# Nanobody design against a bacterial tRNA-binding protein

Target, a bacterial tRNA-binding protein: MASIDDFQALDIRAGTITASKDFPEAVKPAYQLWIDFGEALGQKKSSAQLTDLYTKEELIGKQVLAVVNFPDRQIAGFRSEVLVLGLYSENGVVLIQPDKQIYNGSKLG

Starting nanobody, numbered sequentially along the chain: EVQLVESGGGLVQTGDSLRLSCAASGSVTSFNVMAWFRQAPGKQRELVARVYGDDSTKYADFAKVRFTISRDTAKQTVYLQMSSLRPEDTAVYYCAVNVFLVDYWGQGTQVTVSS

The two are predicted to dock like this:
């Protein structure tokens, strides 16, 4: 059973994808993403398993939600710094986005 | 934690067939993806084939016709059936699995195809 303290331990922020690349070395298909979280947090990198429903080009400019306070993960030669949030569907992972445009770095509560 | 043990590699002749096996063990019993990669001397590691939880598969272009990936979920084992082997298939073949955010890799098994 989760507590409110468990929820508050996660630091989840909105950010905008600024670049994306193929990631052929990943065991599960993924893109390498660069995401702007505003001036305080800066740009962060993520390995995100979004290849089923999204092209890498269409991801540029989208706002996403990501956990920013996990330890970095090294995947081959790529350091993944944040976990982009998504929902599992029959057809692939669907991104979670803010309903309206919001400042990069805005916190989920 | 996951441990991967590859077997079935060896020295074979051009045109032969070979079946690689990779047994997964440890605390995790379900995998998003099981895969084979290979690395020839002086080259980058490259995908050979993936099999997903729904048993769908994806192959590299060089592997589509001659190689078949399959799995036995009861044994937590993934296989690579290789046929019509050529000298250019000589490489270390690595078993790999993905569990949520983590990729696990085997130590690799050498496949050598002589003329």
């Amino acid at each position: 059973m989760a507590s409110i303290d468990d929820f508050q331990a996660l630091d989840i922020r909105a950010g905008t994808i600024t670049a994306s690349k193929d990631f052929p070395e990943a065991v599960k298909p993924a893109y390498q993403l660069w995401i702007d979280f505003g001036e305080a947090l800066g740009q962060k990198k993520s390995s995100a398993q979004l290849t089923d429903l999204y092209t890498k080009e269409e991801l540029i400019g989208k706002q996403v939600l990501a956990v920013v306070n996990f330890p970095d993960r090294q995947i081959a030669g790529f350091r993944s710094e944040v976990l982009v949030l998504g929902l599992y569907s029959e057809n692939g992972v669907v991104l979670i986005q803010p309903d309206k445009q919001i400042y990069n770095g805005s916190k989920l509560g | 934690e996951v441990q991967l043990v590859e077997s079935g590699g060896g020295l074979v002749q051009t045109g032969d067939s070979l079946r690689l096996s990779c047994a997964a063990s440890g605390s995790v019993t379900s995998f998003n993806v099981m895969a084979w990669f290979r690395q020839a001397p002086g080259k980058q590691r490259e995908l050979v084939a993936r099999v997903y939880g729904d048993d769908s598969t994806k192959y590299a272009d060089f592997a589509k016709v001659r190689f078949t990936i399959s799995r036995d979920t009861a044994k937590q084992t993934v296989y690579l059936q290789m046929s019509s082997l050529r000298p250019e298939d000589t490489a270390v073949y690595y078993c790999a699995v993905n569990v949520f955010l983590v990729d696990y890799w085997g130590q690799g098994t050498q496949v050598t195809v002589s003329s």

All structures and binding effects described here are computed predictions, and none has been measured.

Trial 1. S30→E, in the binder's CDR1, is predicted to leave the stability of the complex about the same. Neither serine nor glutamate makes a lasting contact with the target, so the added charge apparently has no partner. The starting nanobody remains the best design so far.

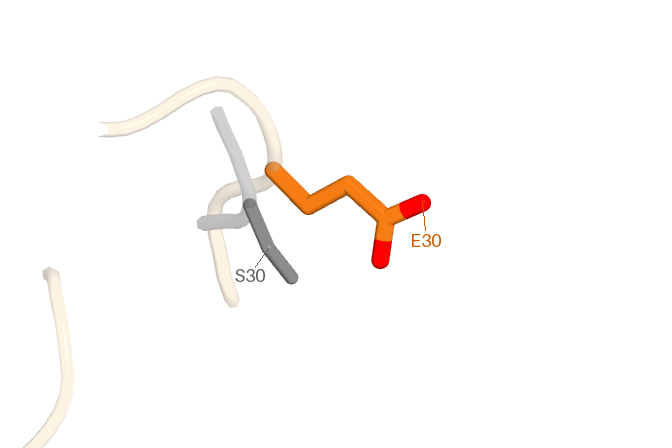
S30→E, with no target residue near enough to draw; close-ups show old side chains in gray, new ones in orange and target residues in blue. Here and below, any dashes link polar atoms that lie close in one sampled model; a bond that most other predictions lack is treated as absent in the text.

Trial 2. R50→P in CDR2, with F100→L and D103→R in CDR3, is predicted to destabilize the complex severely. Before the edits, R50 hydrogen-bonds to the backbone of target A26 and V27 and rests against P29, D103 hydrogen-bonds to the V27 backbone, and F100 grazes Q49 and Y88. The variant has no reliable docking arrangement. Losing both grips on one target loop is a plausible cause, though no edit is isolated.

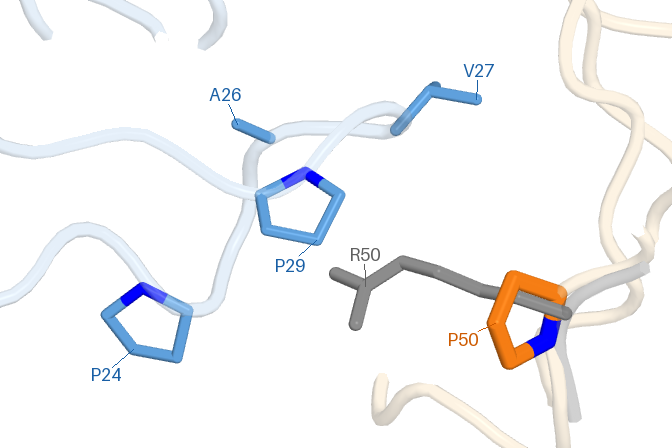
R50→P, overlaid on the earlier design's pose, with target P24, A26, V27 and P29.

Trial 3. A35→H in CDR1 and F100→L together bring a large predicted destabilization. A35 lies at the edge of target V27, while F100 only brushes Q49 and Y88, and the variant cannot be placed with confidence. Histidine may be too bulky for the alanine's space, but the change at position 100 could also be responsible.

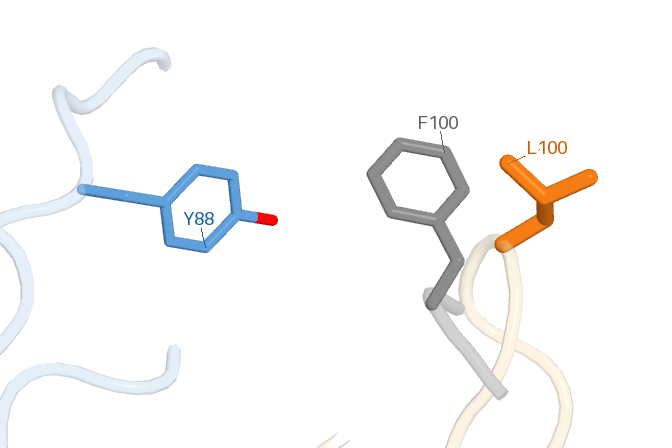
F100→L beside target Y88.

Trial 4. Y52→F in CDR2 and V102→D in CDR3 are predicted to stabilize the complex. Phenylalanine keeps the tyrosine's contact with target P29, a nonpolar ring that needs no hydroxyl partner. Valine hardly reaches target R73, whereas aspartate forms a salt bridge with it. That charge pair is the likelier source of the gain, although the edits are not tested separately. Both carry forward into the new best design so far.

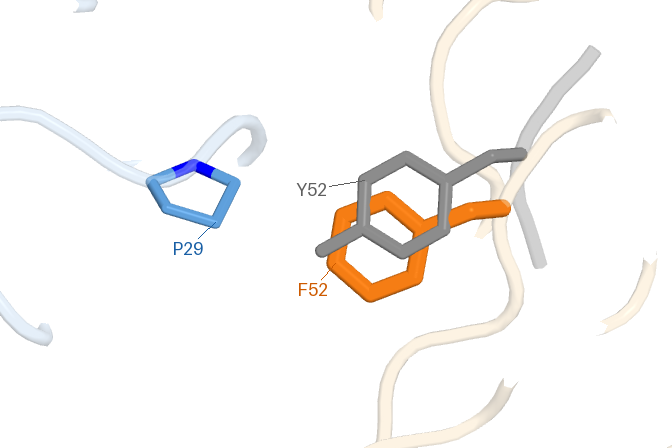
Y52→F beside target P29.

Trial 5. R50→W is predicted to destabilize the complex. In the best design so far, R50 hydrogen-bonds to the backbone of target P24, A26 and V27. Tryptophan retains the V27 bond and the packing against P29 but gives up the other bonds, and binder F37 loses contact with target E25. A rigid ring with a single donor seems a poor substitute for arginine's spread of donors.

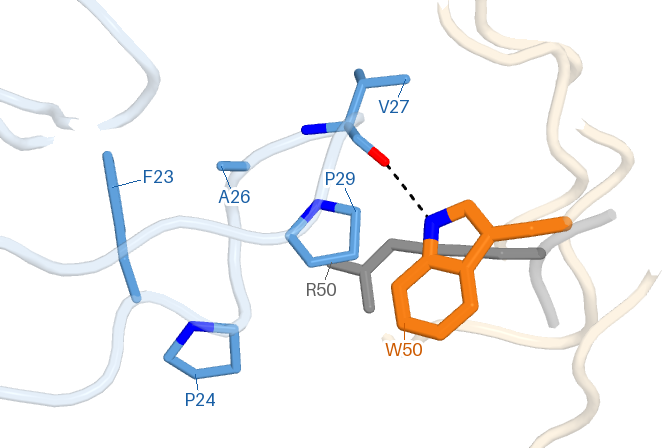
R50→W with target F23, P24, A26, V27 and P29.

Trial 6. With R50→Y, the predicted destabilization is severe. Arginine's backbone hydrogen bonds and P29 contact give way to a model with no dependable binding position. Tyrosine's lone hydroxyl probably cannot serve the whole loop, though the contacts do not explain why it fares worse than tryptophan.

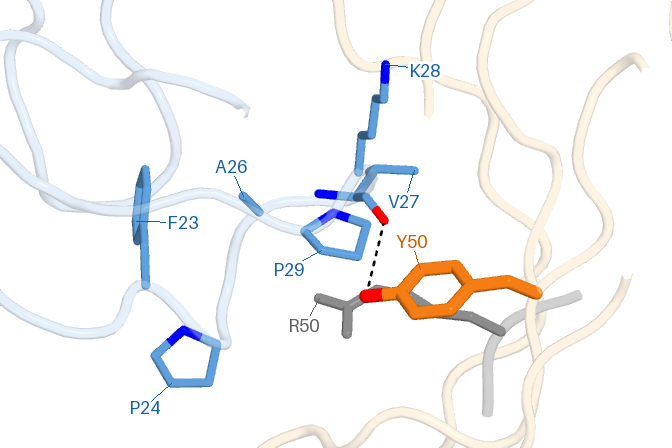
R50→Y with target F23, P24 and A26 through P29.

Trial 7. N98→K, in CDR3, is predicted to destabilize the complex. Lysine lies against target V27 and K28 as asparagine does, but binder V33 loses its contact with V27, and L101 loses its backbone hydrogen bond to target R73. The longer side chain may nudge the surrounding loops, and it brings a positive charge near target K28.

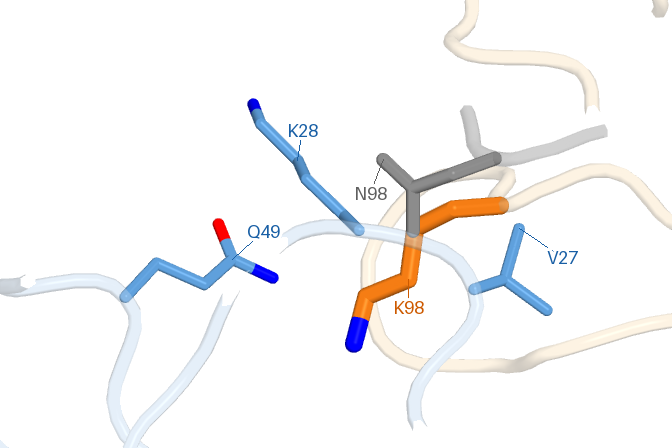
N98→K with target V27, K28 and Q49.

Trial 8. Combining F52→L, N98→L and D103→E is predicted to destabilize the complex greatly. The original residues all sit against one target loop: F52 on P29, N98 on V27 and K28, and D103 on V27. The variant's placement is too uncertain to assign new contacts. Reshaping so much of this surface may spoil the fit, but the edits' shares cannot be separated here.

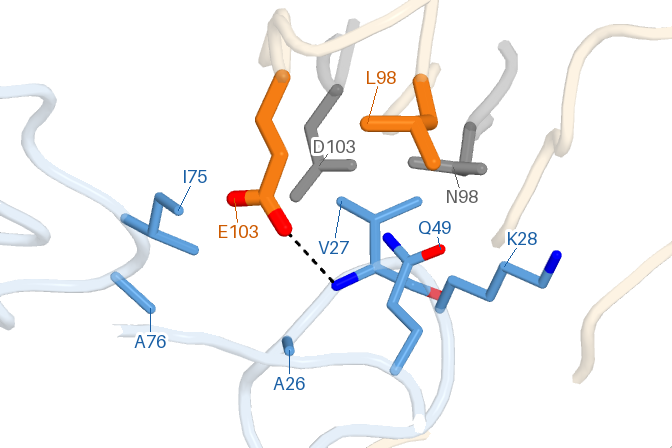
D103→E and N98→L with target A26, V27, K28, Q49, I75 and A76.

Trial 9. R50→W paired with V97→N in CDR3 gives a large predicted loss of stability, and no credible pose emerges. R50→W alone costs backbone hydrogen bonds but does less harm, so V97→N appears to add to the damage. Since V97 only skims target V27, its nonpolar side chain may matter more for supporting the nanobody's own structure.

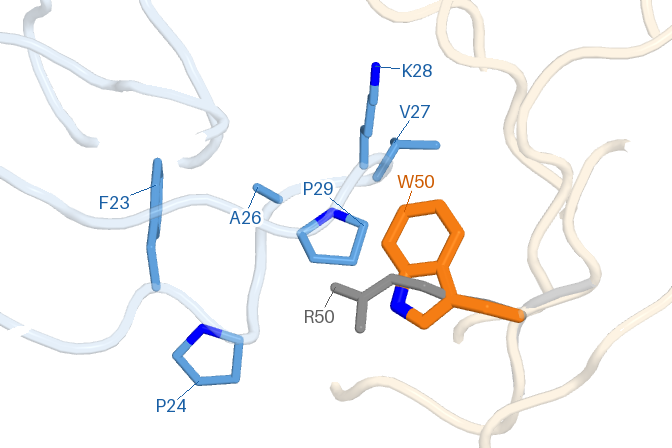
R50→W, overlaid on the earlier design's pose, with target F23, P24 and A26 through P29.

Trial 10. F52→L, V97→A and the CDR3 edit L101→P are together predicted to destabilize the complex. Position 52 still meets target P29, and position 97 stays marginal to V27. The visible change is at 101, where leucine's packing on target L83 and backbone hydrogen bond to R73 shrink to proline's faint touch on R73. Proline's short ring may lack the necessary reach, though the other edits could contribute.

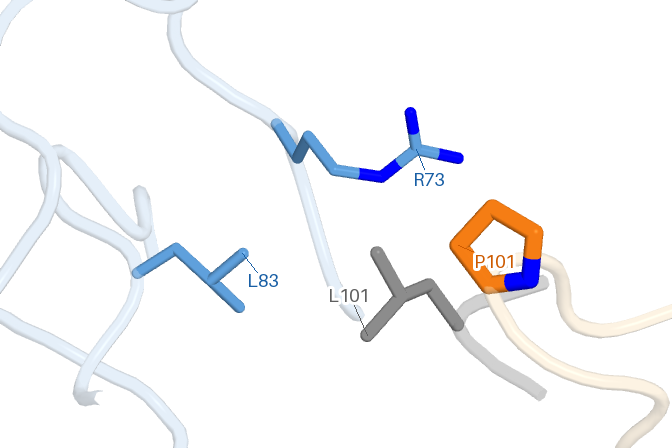
L101→P with target R73 and L83.

Trial 11. N98→L on its own is predicted to destabilize the complex sharply. Asparagine fits against target V27 and K28, while the leucine variant finds no convincing placement. This edit could by itself account for trial 8. Taken with the lysine result, it suggests a need for a compact polar side chain here, despite the nonpolar valine next door.

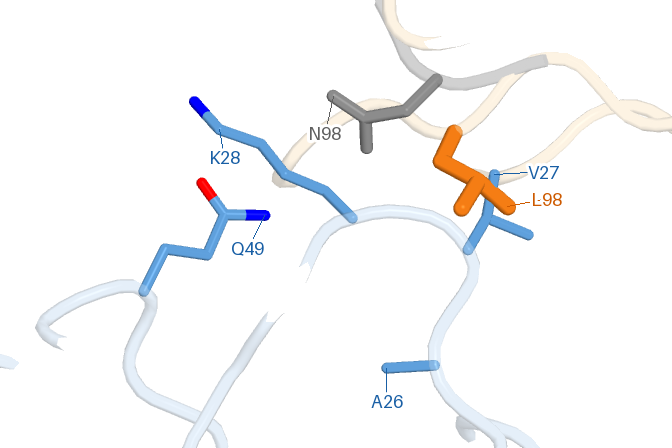
N98→L, overlaid on the earlier design's pose, with target A26, V27, K28 and Q49.

Trial 12. For R50→N, the prediction is a less stable complex. Asparagine makes only glancing contact with target V27 and P29 and none of arginine's backbone hydrogen bonds. Binder L101 also loses its bond to target R73. Polarity alone seems insufficient: alongside the aromatic variants, this suggests that position 50 needs both length and several donors.

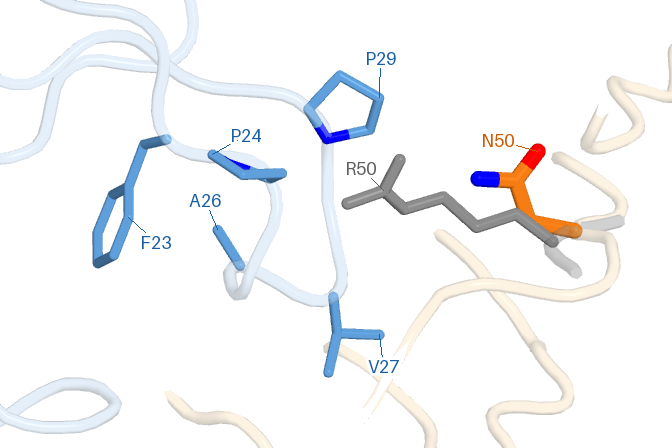
R50→N with target F23, P24, A26, V27 and P29.

Trial 13. The CDR3 edits A96→P, N98→A and D103→S are predicted to destabilize the complex heavily. All three original residues touch target V27, and N98 also meets K28. The variant yields no trustworthy pose. Trimming two side chains and putting proline in a strand could dismantle the pocket for V27, but no single edit can be blamed.

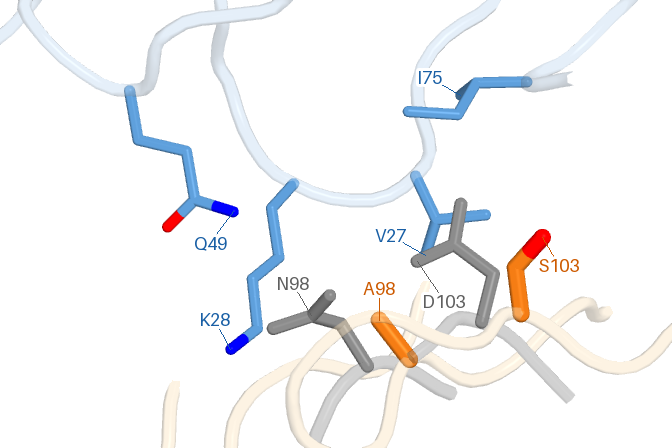
N98→A and D103→S with target V27, K28, Q49 and I75.

Trial 14. A96→T with L101→R is predicted to destabilize the complex. Threonine preserves alanine's contact with target V27. Arginine keeps the contact with target L83 and lies along R73, but leucine's backbone hydrogen bond is gone and two positive charges now sit close together. Repulsion is a reasonable explanation, although crowding by threonine is not excluded.

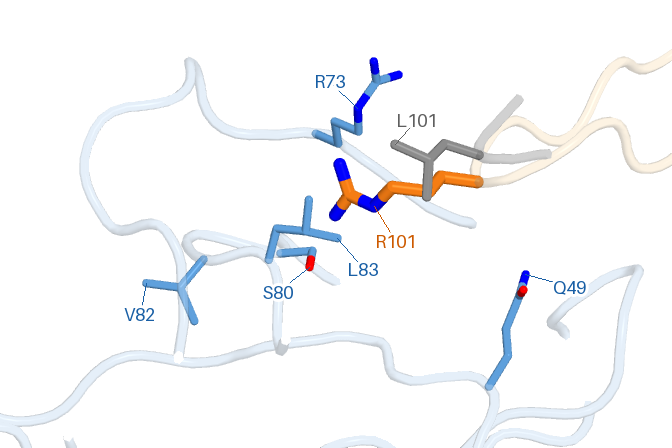
L101→R with target Q49, R73, S80, V82 and L83.

Trial 15. A96→I and F100→H produce a large predicted destabilization. Beforehand, A96 sits directly against target V27 and F100 lightly touches Q49 and Y88; afterward, the binding position is unresolved. Isoleucine may overfill the space beside V27. However, every replacement at 96 or 100 has come with other edits, so neither position is shown to be at fault.

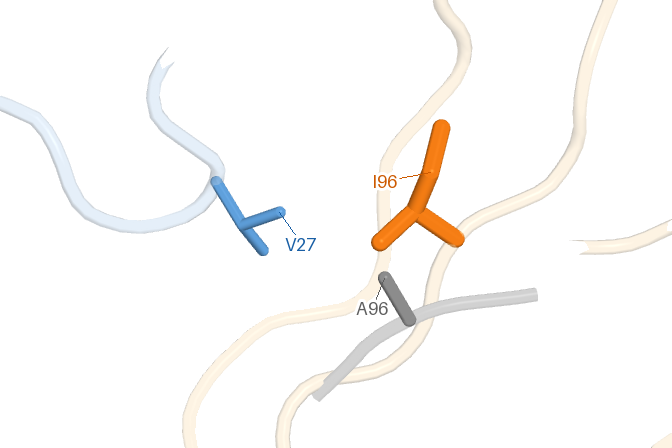
A96→I beside target V27.

Trial 16. N32→D in CDR1 with L101→Y leaves predicted stability essentially unchanged. Asparagine scarcely meets target K28, whereas aspartate packs against it and forms a salt bridge. Tyrosine keeps leucine's contacts with target R73 and L83 and adds a hydrogen bond to Y88. The contacts do not explain why these additions bring no gain, and the trial 4 design remains the best design so far.

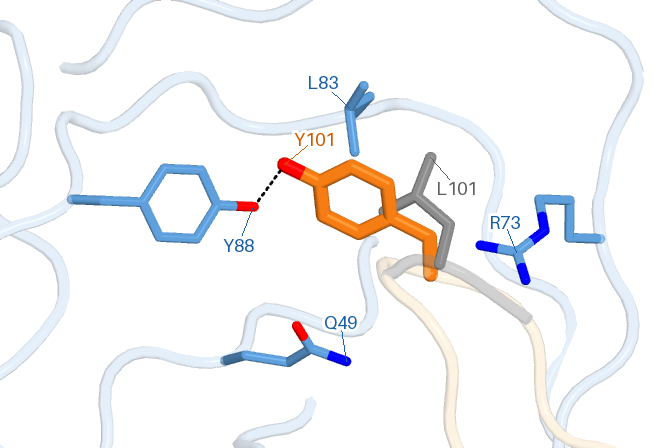
L101→Y with target Q49, R73, L83 and Y88.

Trial 17. L101→I is predicted to stabilize the complex. Isoleucine keeps the contact with target L83 and trades leucine's backbone hydrogen bond to R73 for packing against that residue. The bond is therefore apparently dispensable, and an uncharged side chain branched near the backbone may fit this surface better. The edit carries forward into the new best design so far.

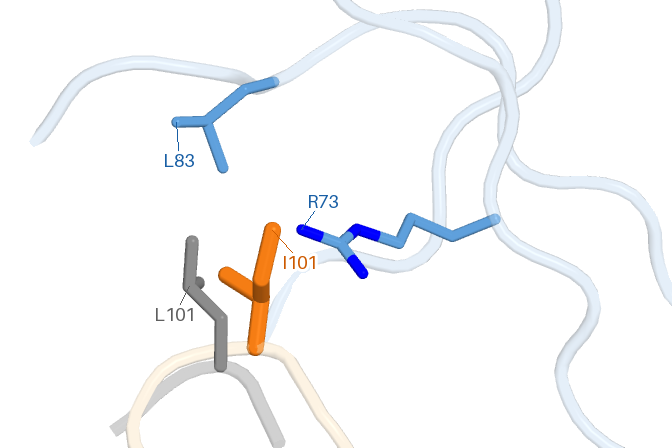
L101→I with target R73 and L83.

Trial 18. F31→I and N32→D in CDR1, with S56→I in CDR2, are predicted to stabilize the complex. Positions 31 and 56 have no persistent target contact before or after. Position 32 goes from grazing target K28 to packing against it, this time without a salt bridge. Aspartate suits a neighboring lysine, but it brought no net gain in trial 16, so indirect effects of the isoleucines may matter. All three edits are kept.

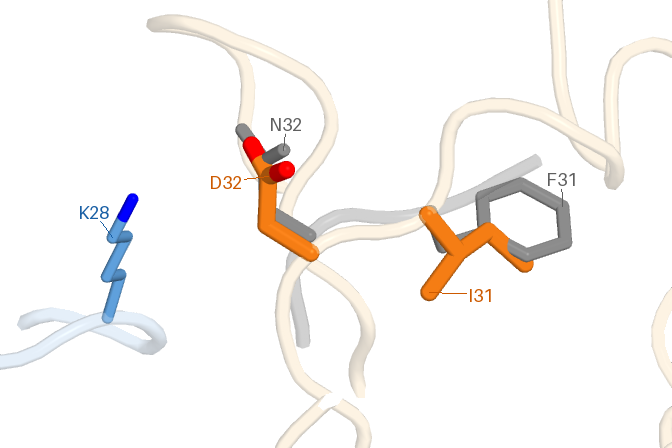
N32→D and F31→I with target K28.

The best design overall comes from trial 18 and carries F31→I, N32→D, Y52→F, S56→I, L101→I and V102→D. Its complex is predicted to be far more stable than the starting one, with moderate confidence in the modelled interface.

Final sequence: EVQLVESGGGLVQTGDSLRLSCAASGSVTSIDVMAWFRQAPGKQRELVARVFGDDITKYADFAKVRFTISRDTAKQTVYLQMSSLRPEDTAVYYCAVNVFIDDYWGQGTQVTVSS

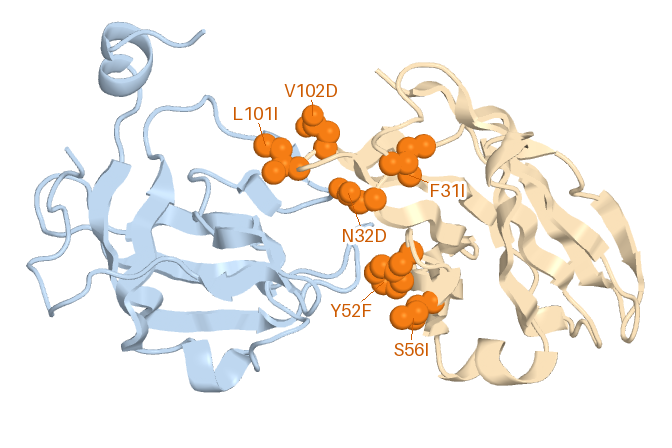
The whole final complex, with the target in pale blue, the binder in pale orange and side chains that differ from the start as orange spheres.

The predictions favor a binder that encloses the target loop from P24 to P29. Target V27 is the center, surrounded by binder A96, N98, D103 and the framework aromatics F37 and W105. Binder R50 and D103 hydrogen-bond to the loop's backbone, F52 covers P29, and D32 and V33 lie against K28. The firmest preferences are for long, donor-rich arginine at 50 and compact, polar asparagine at 98, since every single replacement there lowers predicted stability.

At the second patch, around target R73, the predictions favor isoleucine at binder position 101 and, less certainly, a salt-bridging aspartate at 102. Binder F100 adds a backbone hydrogen bond to target Q49 in the final model. Evidence from combined edits argues for avoiding proline or positive charge at 101, extra bulk at 35 and 96, and a polar residue at 97. Added polar contacts need not improve predicted binding, so preserving the fit around V27 comes first.